Student: The target is a protein containing a glycoside hydrolase family 19 catalytic domain. Its sequence is: MRRRIAAILSSLALGGAVVALQPAPSASAAGFVVSESQFNQMFPNRNSFYTYSGLTDALSAYPGFANTGSDTVKKQEAAAFLANVNHETGGLVYVVEQNTSNYPHYCDASQPYGCPAGQAAYYGRGPIQLSWNFNYKAAGDALGIDLLNNPYQVEQNASVAWKTGLWYWNTQSGPGTMTPHNAMVNSAGFGQTIRSINGSLECDGKNPAQVQSRVDAYQKFTQILGVSPGDNLYC

The starting design is a 70-residue minibinder: QPGFIPQQGMLEYFLRHAKARGYEVDDEEIASAFEALFQSDEPDELPELNSDAAAGDDEAFEELYELLMR

Structure prediction before any mutation:
């Protein structure tokens, strides 16, 4: 790994004669374990909305993401997140939910805050397809971004979109027993991340083809990052 | 098929409203019913009754419950 940060001090000390030897900023911004060229390799057909800089900007919302434990564990977590994102978005091809007949179904009017942006406004958006008024409210509160009243930001601002994906990963256990973040940093295995994302509908024999699809992407992504996928890949 | 957040949201919505109405529900049995629904030959659609049930229409919710629980 090249640490451009180690060369950044050169902008003061290396002015003048050695400027030509000053390394260019790495594609791996802010010490993120996935470089831009590796990200492009993982998502060769991604929608241009899903920028690498949007992802690295979003990391500030959750500083422990892919930044906890050993270099191997950091890379395993990044691969695990991106493999699940890959499954949810068809390789980052889809920004918004394609079946518009579903759009009116994502409003639980019994919530005290309702659906102020409209009954059909809380459809799937972004790298985890954030949907339902109560999830827009919860993500918005956690991020300090008024997503309940302004849900379209998740399809208009790449950093906001990535932050909603990281919000789920770092804070939600879903049908599982732990957050996906905690599953990876405590070496519970990639299978536990599947369980926390969609385990009630995919794990324990319910949909082995979808589980396998997530595992395949995870194995490919850990190979790109040069680390073992670890144990406990399935649920 | 709707993505995992839409599917989990519908499951969460249903479980919350069923329990609040005093129905006895088994989370695993309900999850199995939703899996069967999402894997049906129908297009990627959520049940049409969900919108009316979400608006607090008890008759619509009861119809959704009966559909899922047989």
């Amino acid at each position: 790994m090249r640490r451009r940060i180690a060369a950044i001090l050169s902008s003061l000390a290396l002015g003048g004669a050695v400027v030509a030897l000053q390394p260019a900023p790495s594609a791996s911004a802010a010490g993120f374990v996935v470089s831009e060229s590796q990200f492009n390799q993982m998502f060769p057909n991604r929608n241009s909305f899903y920028t690498y800089s949007g992802l690295t900007d979003a990391l500030s919302a959750y500083p422990g993401f892919a930044n906890t434990g050993s270099d191997t564990v950091k890379k395993q977590e990044a691969a695990a997140f991106l493999a699940n994102v890959n499954h949810e978005t068809g390789g980052l091809v889809y920004v918004v939910e394609q079946n518009t007949s579903n759009y009116p179904h994502y409003c639980d009017a019994s919530q005290p805050y309702g659906c102020p942006a409209g009954q059909a406004a809380y459809y799937g958006r972004g790298p985890i397809q954030l949907s339902w008024n109560f999830n827009y409210k919860a993500a918005g509160d956690a991020l300090g971004i008024d997503l309940l009243n302004n849900p379209y930001q998740v399809e208009q601002n790449a950093s906001v979109a990535w932050k909603t994906g990281l919000w789920y990963w770092n804070t939600q256990s879903g049908p599982g027993t732990m957050t996906p973040h905690n599953a990876m940093v405590n070496s519970a295995g990639f299978g536990q991340t599947i369980r926390s994302i969609n385990g009630s509908l995919e794990c324990d024999g319910k949909n082995p083809a979808q589980v396998q699809s997530r595992v395949d992407a995870y194995q490919k992504f850990t190979q790109i990052l040069g680390v073992s996928p670890g144990d406990n890949l399935y649920c | 098929q709707p993505g995992f957040i839409p599917q989990q949201g519908m499951l969460e919505y249903f479980l919350r409203h069923a329990k609040a109405r005093g129905y006895e529900v088994d989370d695993e049995e309900i999850a199995s019913a939703f899996e069967a629904l999402f894997q049906s030959d129908e297009p990627d659609e959520l049940p049409e009754l969900n919108s009316d049930a979400a608006a607090g229409d008890d008759e619509a919710f009861e119809e959704l419950y009966e559909l899922l629980m047989r």

What is the site like?

Tutor: It spans helices and loops. The target offers aromatic and aliphatic side chains such as Tyr106, Trp132, Tyr168 and Leu201, among charged ones such as Glu88, Asp108 and Lys206. The binder meets it mainly through helix 1, with further contacts from helices 2 and 3. Every structure and ranking here comes from prediction, not from measurement.

Student: With the start as the current lead, what happens on swapping binder Ala54 to Asn?

Tutor: The design ranks far lower. Ala54, in helix 3, makes a backbone-to-backbone hydrogen bond with target Ala109. The variant has no reliable pose, so it is only an inference that a larger side chain obstructs this close approach.

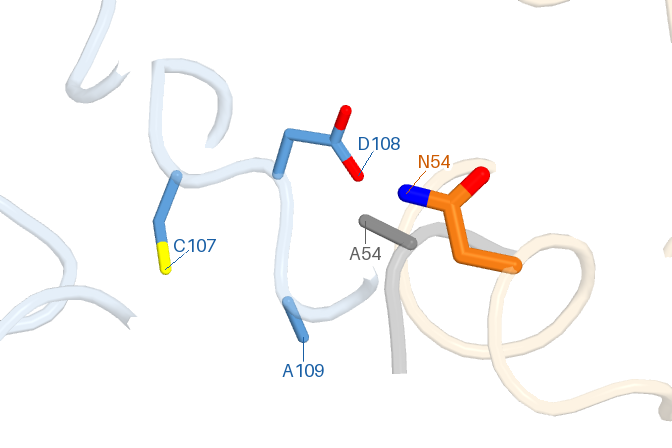
Binder Ala54 to Asn, with the old side chain gray, the new one orange, and target Cys107, Asp108 and Ala109 blue. In every panel, a dashed line is a polar contact in that particular model; the text goes by what most predictions agree on, which may be fewer bonds.

Student: And binder Ala54 to Tyr?

Tutor: That is inferior by the score, and again the binder cannot be placed with confidence. Both an amide and a ring do worse than alanine, suggesting limited room, though size alone cannot explain why the smaller Asn costs more.

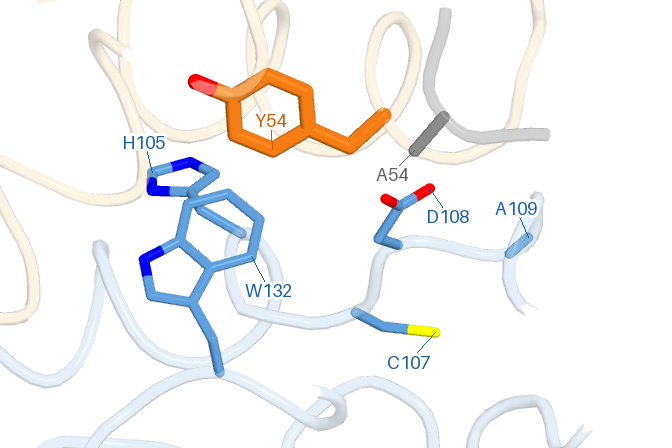
Binder Ala54 to Tyr, with target His105, Ala109 and Trp132.

Student: How does binder Arg16 to Lys fare?

Tutor: It ranks lower. Arg16, in helix 1, forms a salt bridge with target Asp108, while the lysine design has no dependable pose. Lysine keeps the charge, so arginine's reach and its broad hydrogen-bonding tip probably matter too.

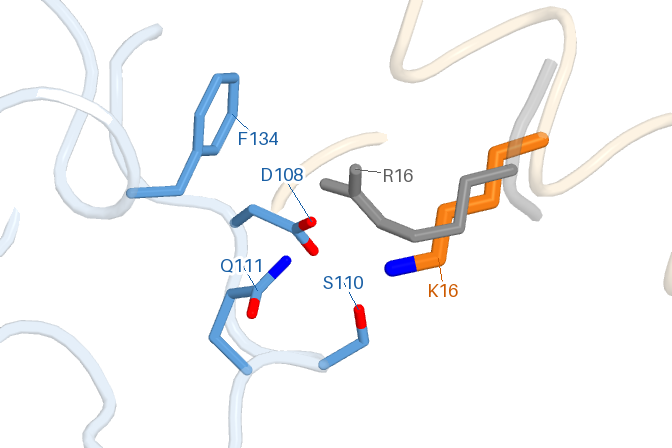
Binder Arg16 to Lys, with target Asp108, Ser110, Gln111 and Phe134.

Student: What about binder Arg16 to Gln?

Tutor: It is far inferior by the score, and its placement is uncertain. Neutral glutamine cannot form the salt bridge to target Asp108. The order of Arg, then Lys, then Gln suggests that both charge and shape count.

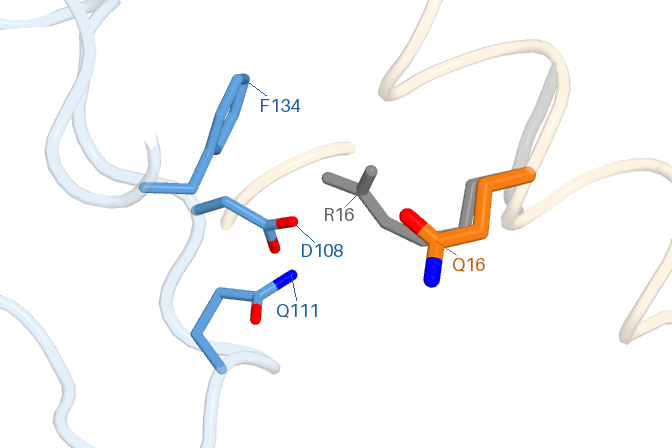
Binder Arg16 to Gln, overlaid on the earlier design's pose, with target Asp108, Gln111 and Phe134.

Student: And binder Glu28 to Trp?

Tutor: This design ranks lower. Glu28, in helix 2, pairs with the positive charge of target Lys206. No trustworthy pose emerges with tryptophan, but losing that salt bridge is a plausible cost.

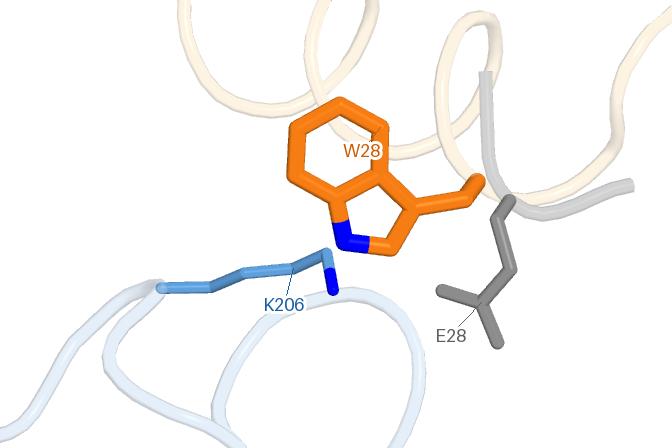
Binder Glu28 to Trp, with target Lys206.

Student: What if binder Gln7 to Val comes with Asp44 to Gln?

Tutor: The pair is inferior by the score. Gln7, in helix 1, rests against target Leu201, whereas Asp44, in helix 3, has no consistent target contact. With two swaps and an unresolved pose, neither can be singled out.

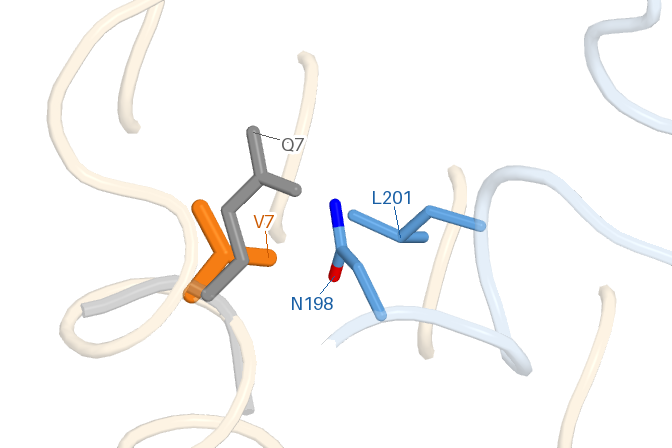
Binder Gln7 to Val, with target Asn198 and Leu201.

Student: What about binder Pro6 to Arg?

Tutor: It ranks far higher and becomes the current lead. Pro6, in helix 1, lies against target Tyr106 and Ser131, with a backbone hydrogen bond to Trp132. Arg6 keeps that bond and the Tyr106 packing, adding a hydrogen bond to Tyr106 and a backbone one to Ser131. Binder Gln1 also bonds to target Gln129. Proline lacks a backbone NH and constrains a helix, so its removal may matter as much as arginine's arrival.

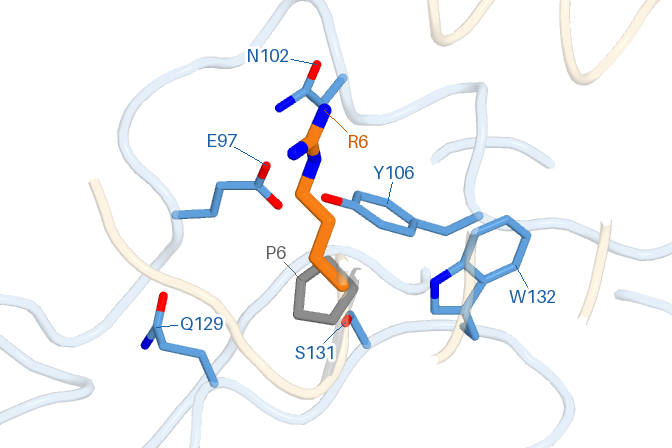
Binder Pro6 to Arg, with target Tyr106, Gln129, Ser131 and Trp132.

Student: How does binder Ala55 to Met do?

Tutor: It ranks below the current lead. Ala55, in helix 3, has no stable contact, and methionine reaches target Ala109. However, binder Gln1 loses its bond to target Gln129, and binder Glu35 leaves target Lys206, which may outweigh the gain.

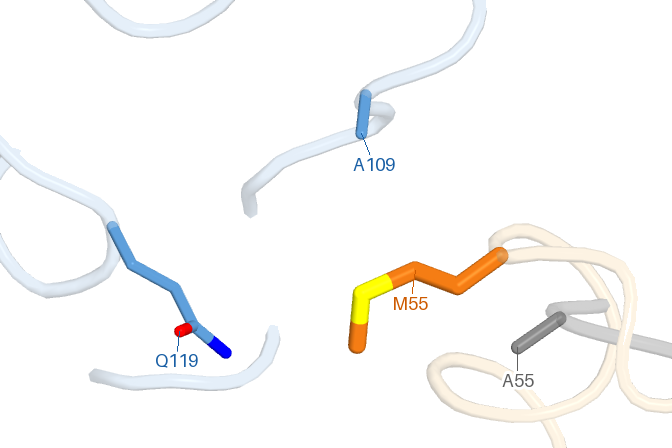
Binder Ala55 to Met, with target Ala109 and Gln119.

Student: And binder Pro2 to Gln with His17 to Lys?

Tutor: That design is far inferior by the score. Pro2, in a loop, sits against target His87, while Gln2 only grazes target Glu88. His17, in helix 1, packs against and hydrogen-bonds to target Asp108, while Lys17 merely brushes target Ser110. Binder Ser51 gains contacts with target Pro104 and His105, apparently too little to compensate. Either swap could be responsible.

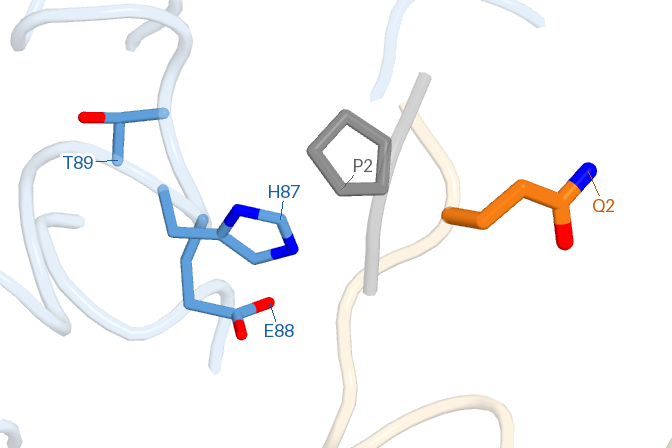
Binder Pro2 to Gln, with target His87, Glu88 and Thr89.

Student: What does binder Tyr13 to Val do?

Tutor: It is superior by the score and is carried forward. Tyr13, in helix 1, contacts target Asp108 and Trp132. Valine keeps both and adds Phe134, so a compact hydrophobic group seems to fit better beside those rings. Elsewhere, binder Ser51 settles against target His105, and binder Glu35 loses touch with target Lys206.

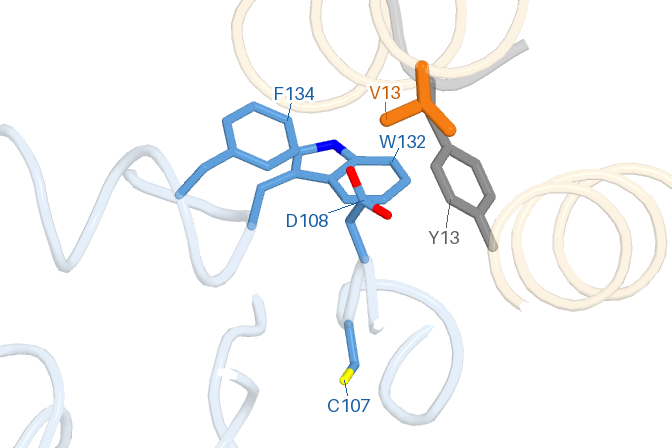
Binder Tyr13 to Val, with target Asp108, Trp132 and Phe134.

Student: How about binder Met10 to Phe with Gln39 to Lys?

Tutor: Together they rank lower. Position 10, in helix 1, meets target Trp132 with either side chain. Gln39, in helix 2, hydrogen-bonds to the backbone of target Lys206, but Lys39 hardly reaches Lys206 or Asn207, perhaps because like charges repel. Binder Glu35 also loses a bond to target Asn207, and binder Ser51 its packing with target His105. The swaps' effects cannot be separated.

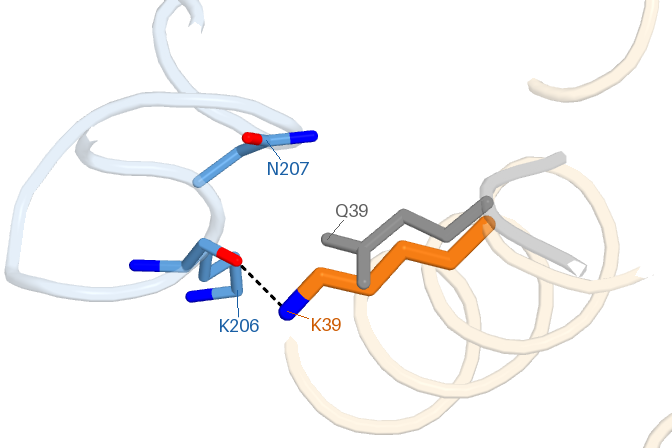
Binder Gln39 to Lys, with target Lys206 and Asn207.

Student: And binder Ile5 to Tyr with Glu28 to Trp?

Tutor: The result ranks far lower. Ile5, in helix 1, nestles among target Ile128, Leu130, Ser131 and Tyr168. Tyrosine trades Ser131 for Gln129 and Asn135 and adds a backbone bond to Trp132. Trp28 leans on target Lys206 without the salt bridge. Although binder Glu12 and Glu35 gain packing, the lost charge pair or crowding at position 5 may dominate.

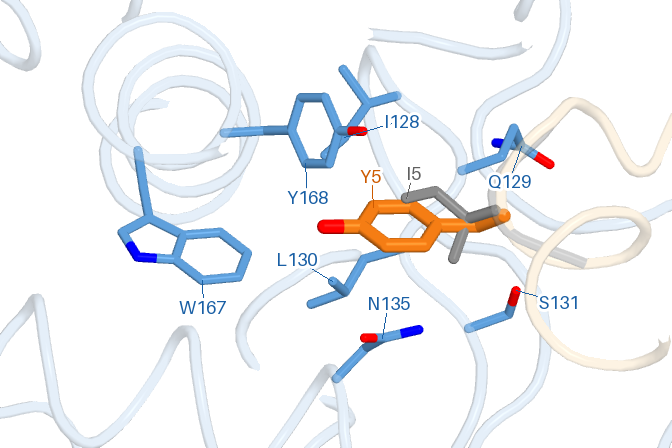
Binder Ile5 to Tyr, with target Ile128, Leu130, Asn135 and Tyr168.

Student: What about binder Glu35 to Ala with Ala55 to Met?

Tutor: This ranks higher and becomes the current lead. In helix 2, Ala35 keeps the contact with target Leu201 and exchanges a hydrogen bond to Asn207 for packing against Lys206. Met55 lies against target Cys107, Ala109 and Gln119. Binder Gly3 and Ala54 gain backbone bonds to target Glu88 and Ala109 respectively, while binder Gln7, His17 and Gln39 lose contacts. Met55 alone is inferior in an earlier lead, so its value may depend on its surroundings, or Ala35 may supply the gain.

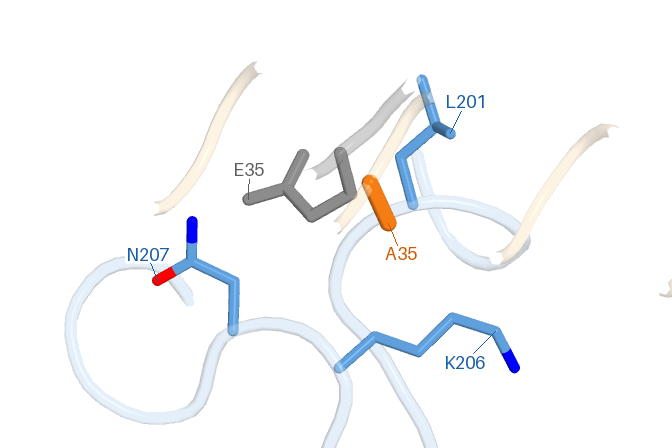
Binder Glu35 to Ala, with target Leu201, Lys206 and Asn207.

Student: And binder Ala35 to Phe with Met55 to Asn?

Tutor: By the score, that is inferior. Phe35 retains target Leu201 but not Lys206, and Asn55 replaces methionine's packing with a hydrogen bond to the backbone of target Cys107. Despite some gains elsewhere, binder Gly3 and Phe4 lose their backbone bonds to target Glu88, suggesting that one or both swaps shift the binder.

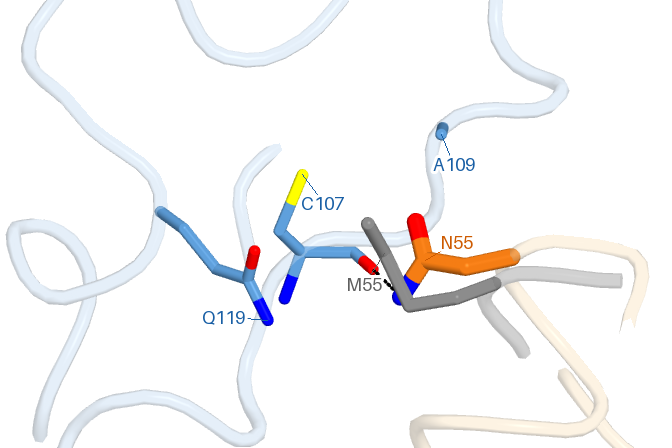
Binder Met55 to Asn, with target Cys107, Ala109 and Gln119.

Student: How does binder Phe4 to Ser fare?

Tutor: It ranks about level, so the current lead stays. Phe4, in helix 1, packs among target Glu88, Ile128, Tyr168, Ile197 and Asn198. Serine keeps the backbone bond to Glu88 and the Asn198 packing, and adds hydrogen bonds to Glu88, Asn198 and Arg214. In this mixed pocket, polar bonds seem to offset the lost hydrophobic contact.

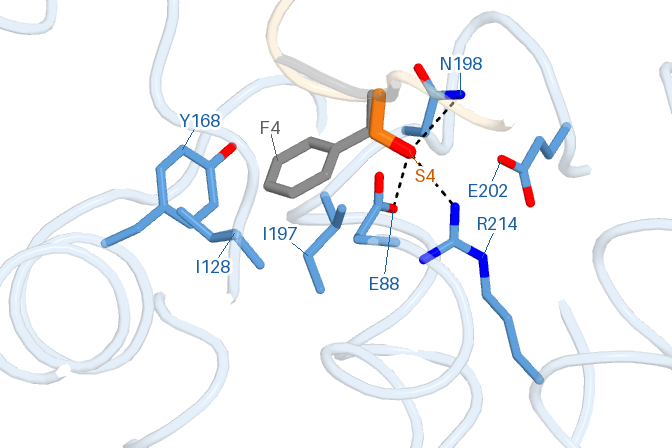
Binder Phe4 to Ser, with target Glu88, Tyr168, Asn198 and Arg214.

Student: What if the binder combines Phe4 to Ser, Arg6 to Ala, Pro47 to Ile and Met55 to Gln?

Tutor: The combination is superior by the score, and all four enter the current lead. Ser4 again bonds to target Glu88, Asn198 and Arg214. Ala6 keeps the packing with target Tyr106 and the backbone bond to Trp132, but not the one to Ser131. Ile47, in helix 3, touches target His105 just as proline does. Gln55 stays against target Gln119 and bonds to the Cys107 backbone, and binder Gln39 regains its bond to target Lys206. Since Ser4 alone is neutral, the gain presumably needs at least one of the other swaps.

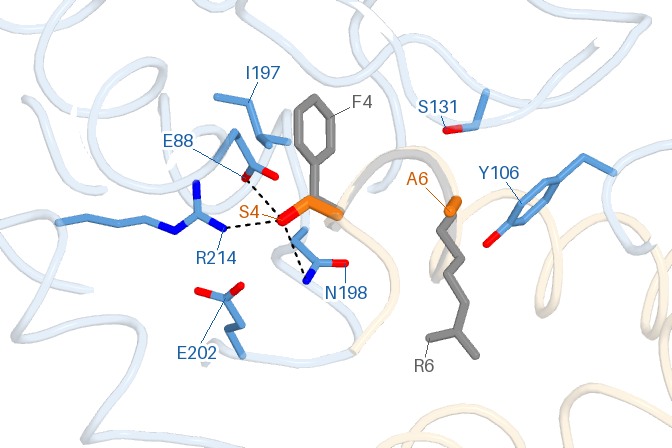
Binder Phe4 to Ser and Arg6 to Ala, with target Glu88, Tyr106, Ser131, Asn198 and Arg214.

Student: And binder Val13 to Lys with Asn50 to Phe?

Tutor: That design ranks far lower. Lys13 forms a salt bridge with target Asp108 and keeps Trp132, but gives up Phe134. In helix 3, Phe50 packs against target Trp132, which Asn50 only skims. Meanwhile binder His17, Ala54 and Gln55 lose their hydrogen bonds to target Asp108, Ala109 and Cys107 respectively. Either larger side chain may be disturbing the fit along that loop.

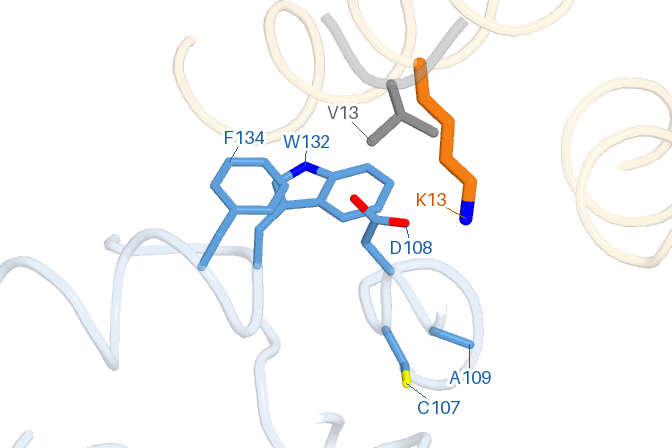
Binder Val13 to Lys, with target Asp108, Trp132 and Phe134.

Student: What about binder Gln55 to Leu?

Tutor: The ranking is essentially unchanged, and Gln55 stays. Leucine keeps the contact with target Gln119 and packs against Cys107 instead of bonding to its backbone, while binder Ala54 gains contact with target Trp132. It looks like an even trade.

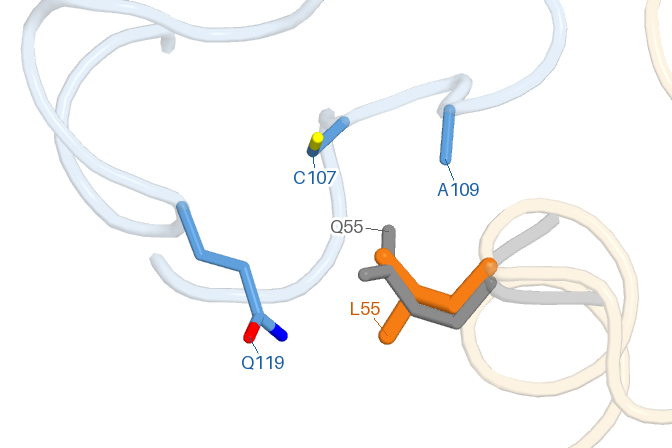
Binder Gln55 to Leu, with target Cys107, Ala109 and Gln119.

Student: Which design is best overall?

Tutor: The one that differs from the start by Phe4 to Ser, Pro6 to Ala, Tyr13 to Val, Glu35 to Ala, Pro47 to Ile and Ala55 to Gln. It ranks far higher than the start, and its interface is predicted with confidence. Its sequence is: QPGSIAQQGMLEVFLRHAKARGYEVDDEEIASAFAALFQSDEPDELIELNSDAAQGDDEAFEELYELLMR

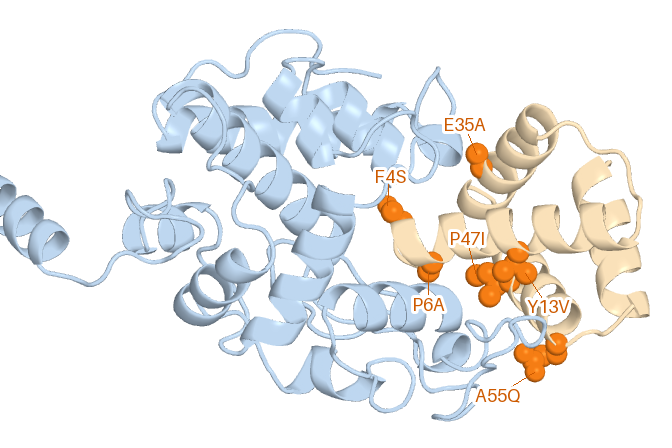
The whole final complex, with the target pale blue, the binder pale orange and the side chains that differ from the start as orange spheres.

Student: So what does this target want from a binder?

Tutor: The predictions favor an interface carried by helix 1. Binder position 4 takes either Phe for packing or Ser for hydrogen bonds, and Ile5 sits against target Tyr168. At position 6, Arg or Ala features in the higher-ranking designs. Met10 and a compact Val13 cover target Trp132, while Arg16 and His17 engage target Asp108.

On helix 2, they favor acidic Glu28, small Ala35 and hydrogen-bonding Gln39 around target Lys206. On helix 3, they favor a small Ala54 beside target Ala109, and either Gln or Leu at position 55. Several of these preferences rest on combined swaps and are less certain.

They disfavor proline at binder position 6, Asn or Tyr at 54, and replacing either salt-bridging residue, Arg16 or Glu28. They also argue against adding contacts at the expense of the hydrogen bonds along the target loop from Cys107 to Ala109.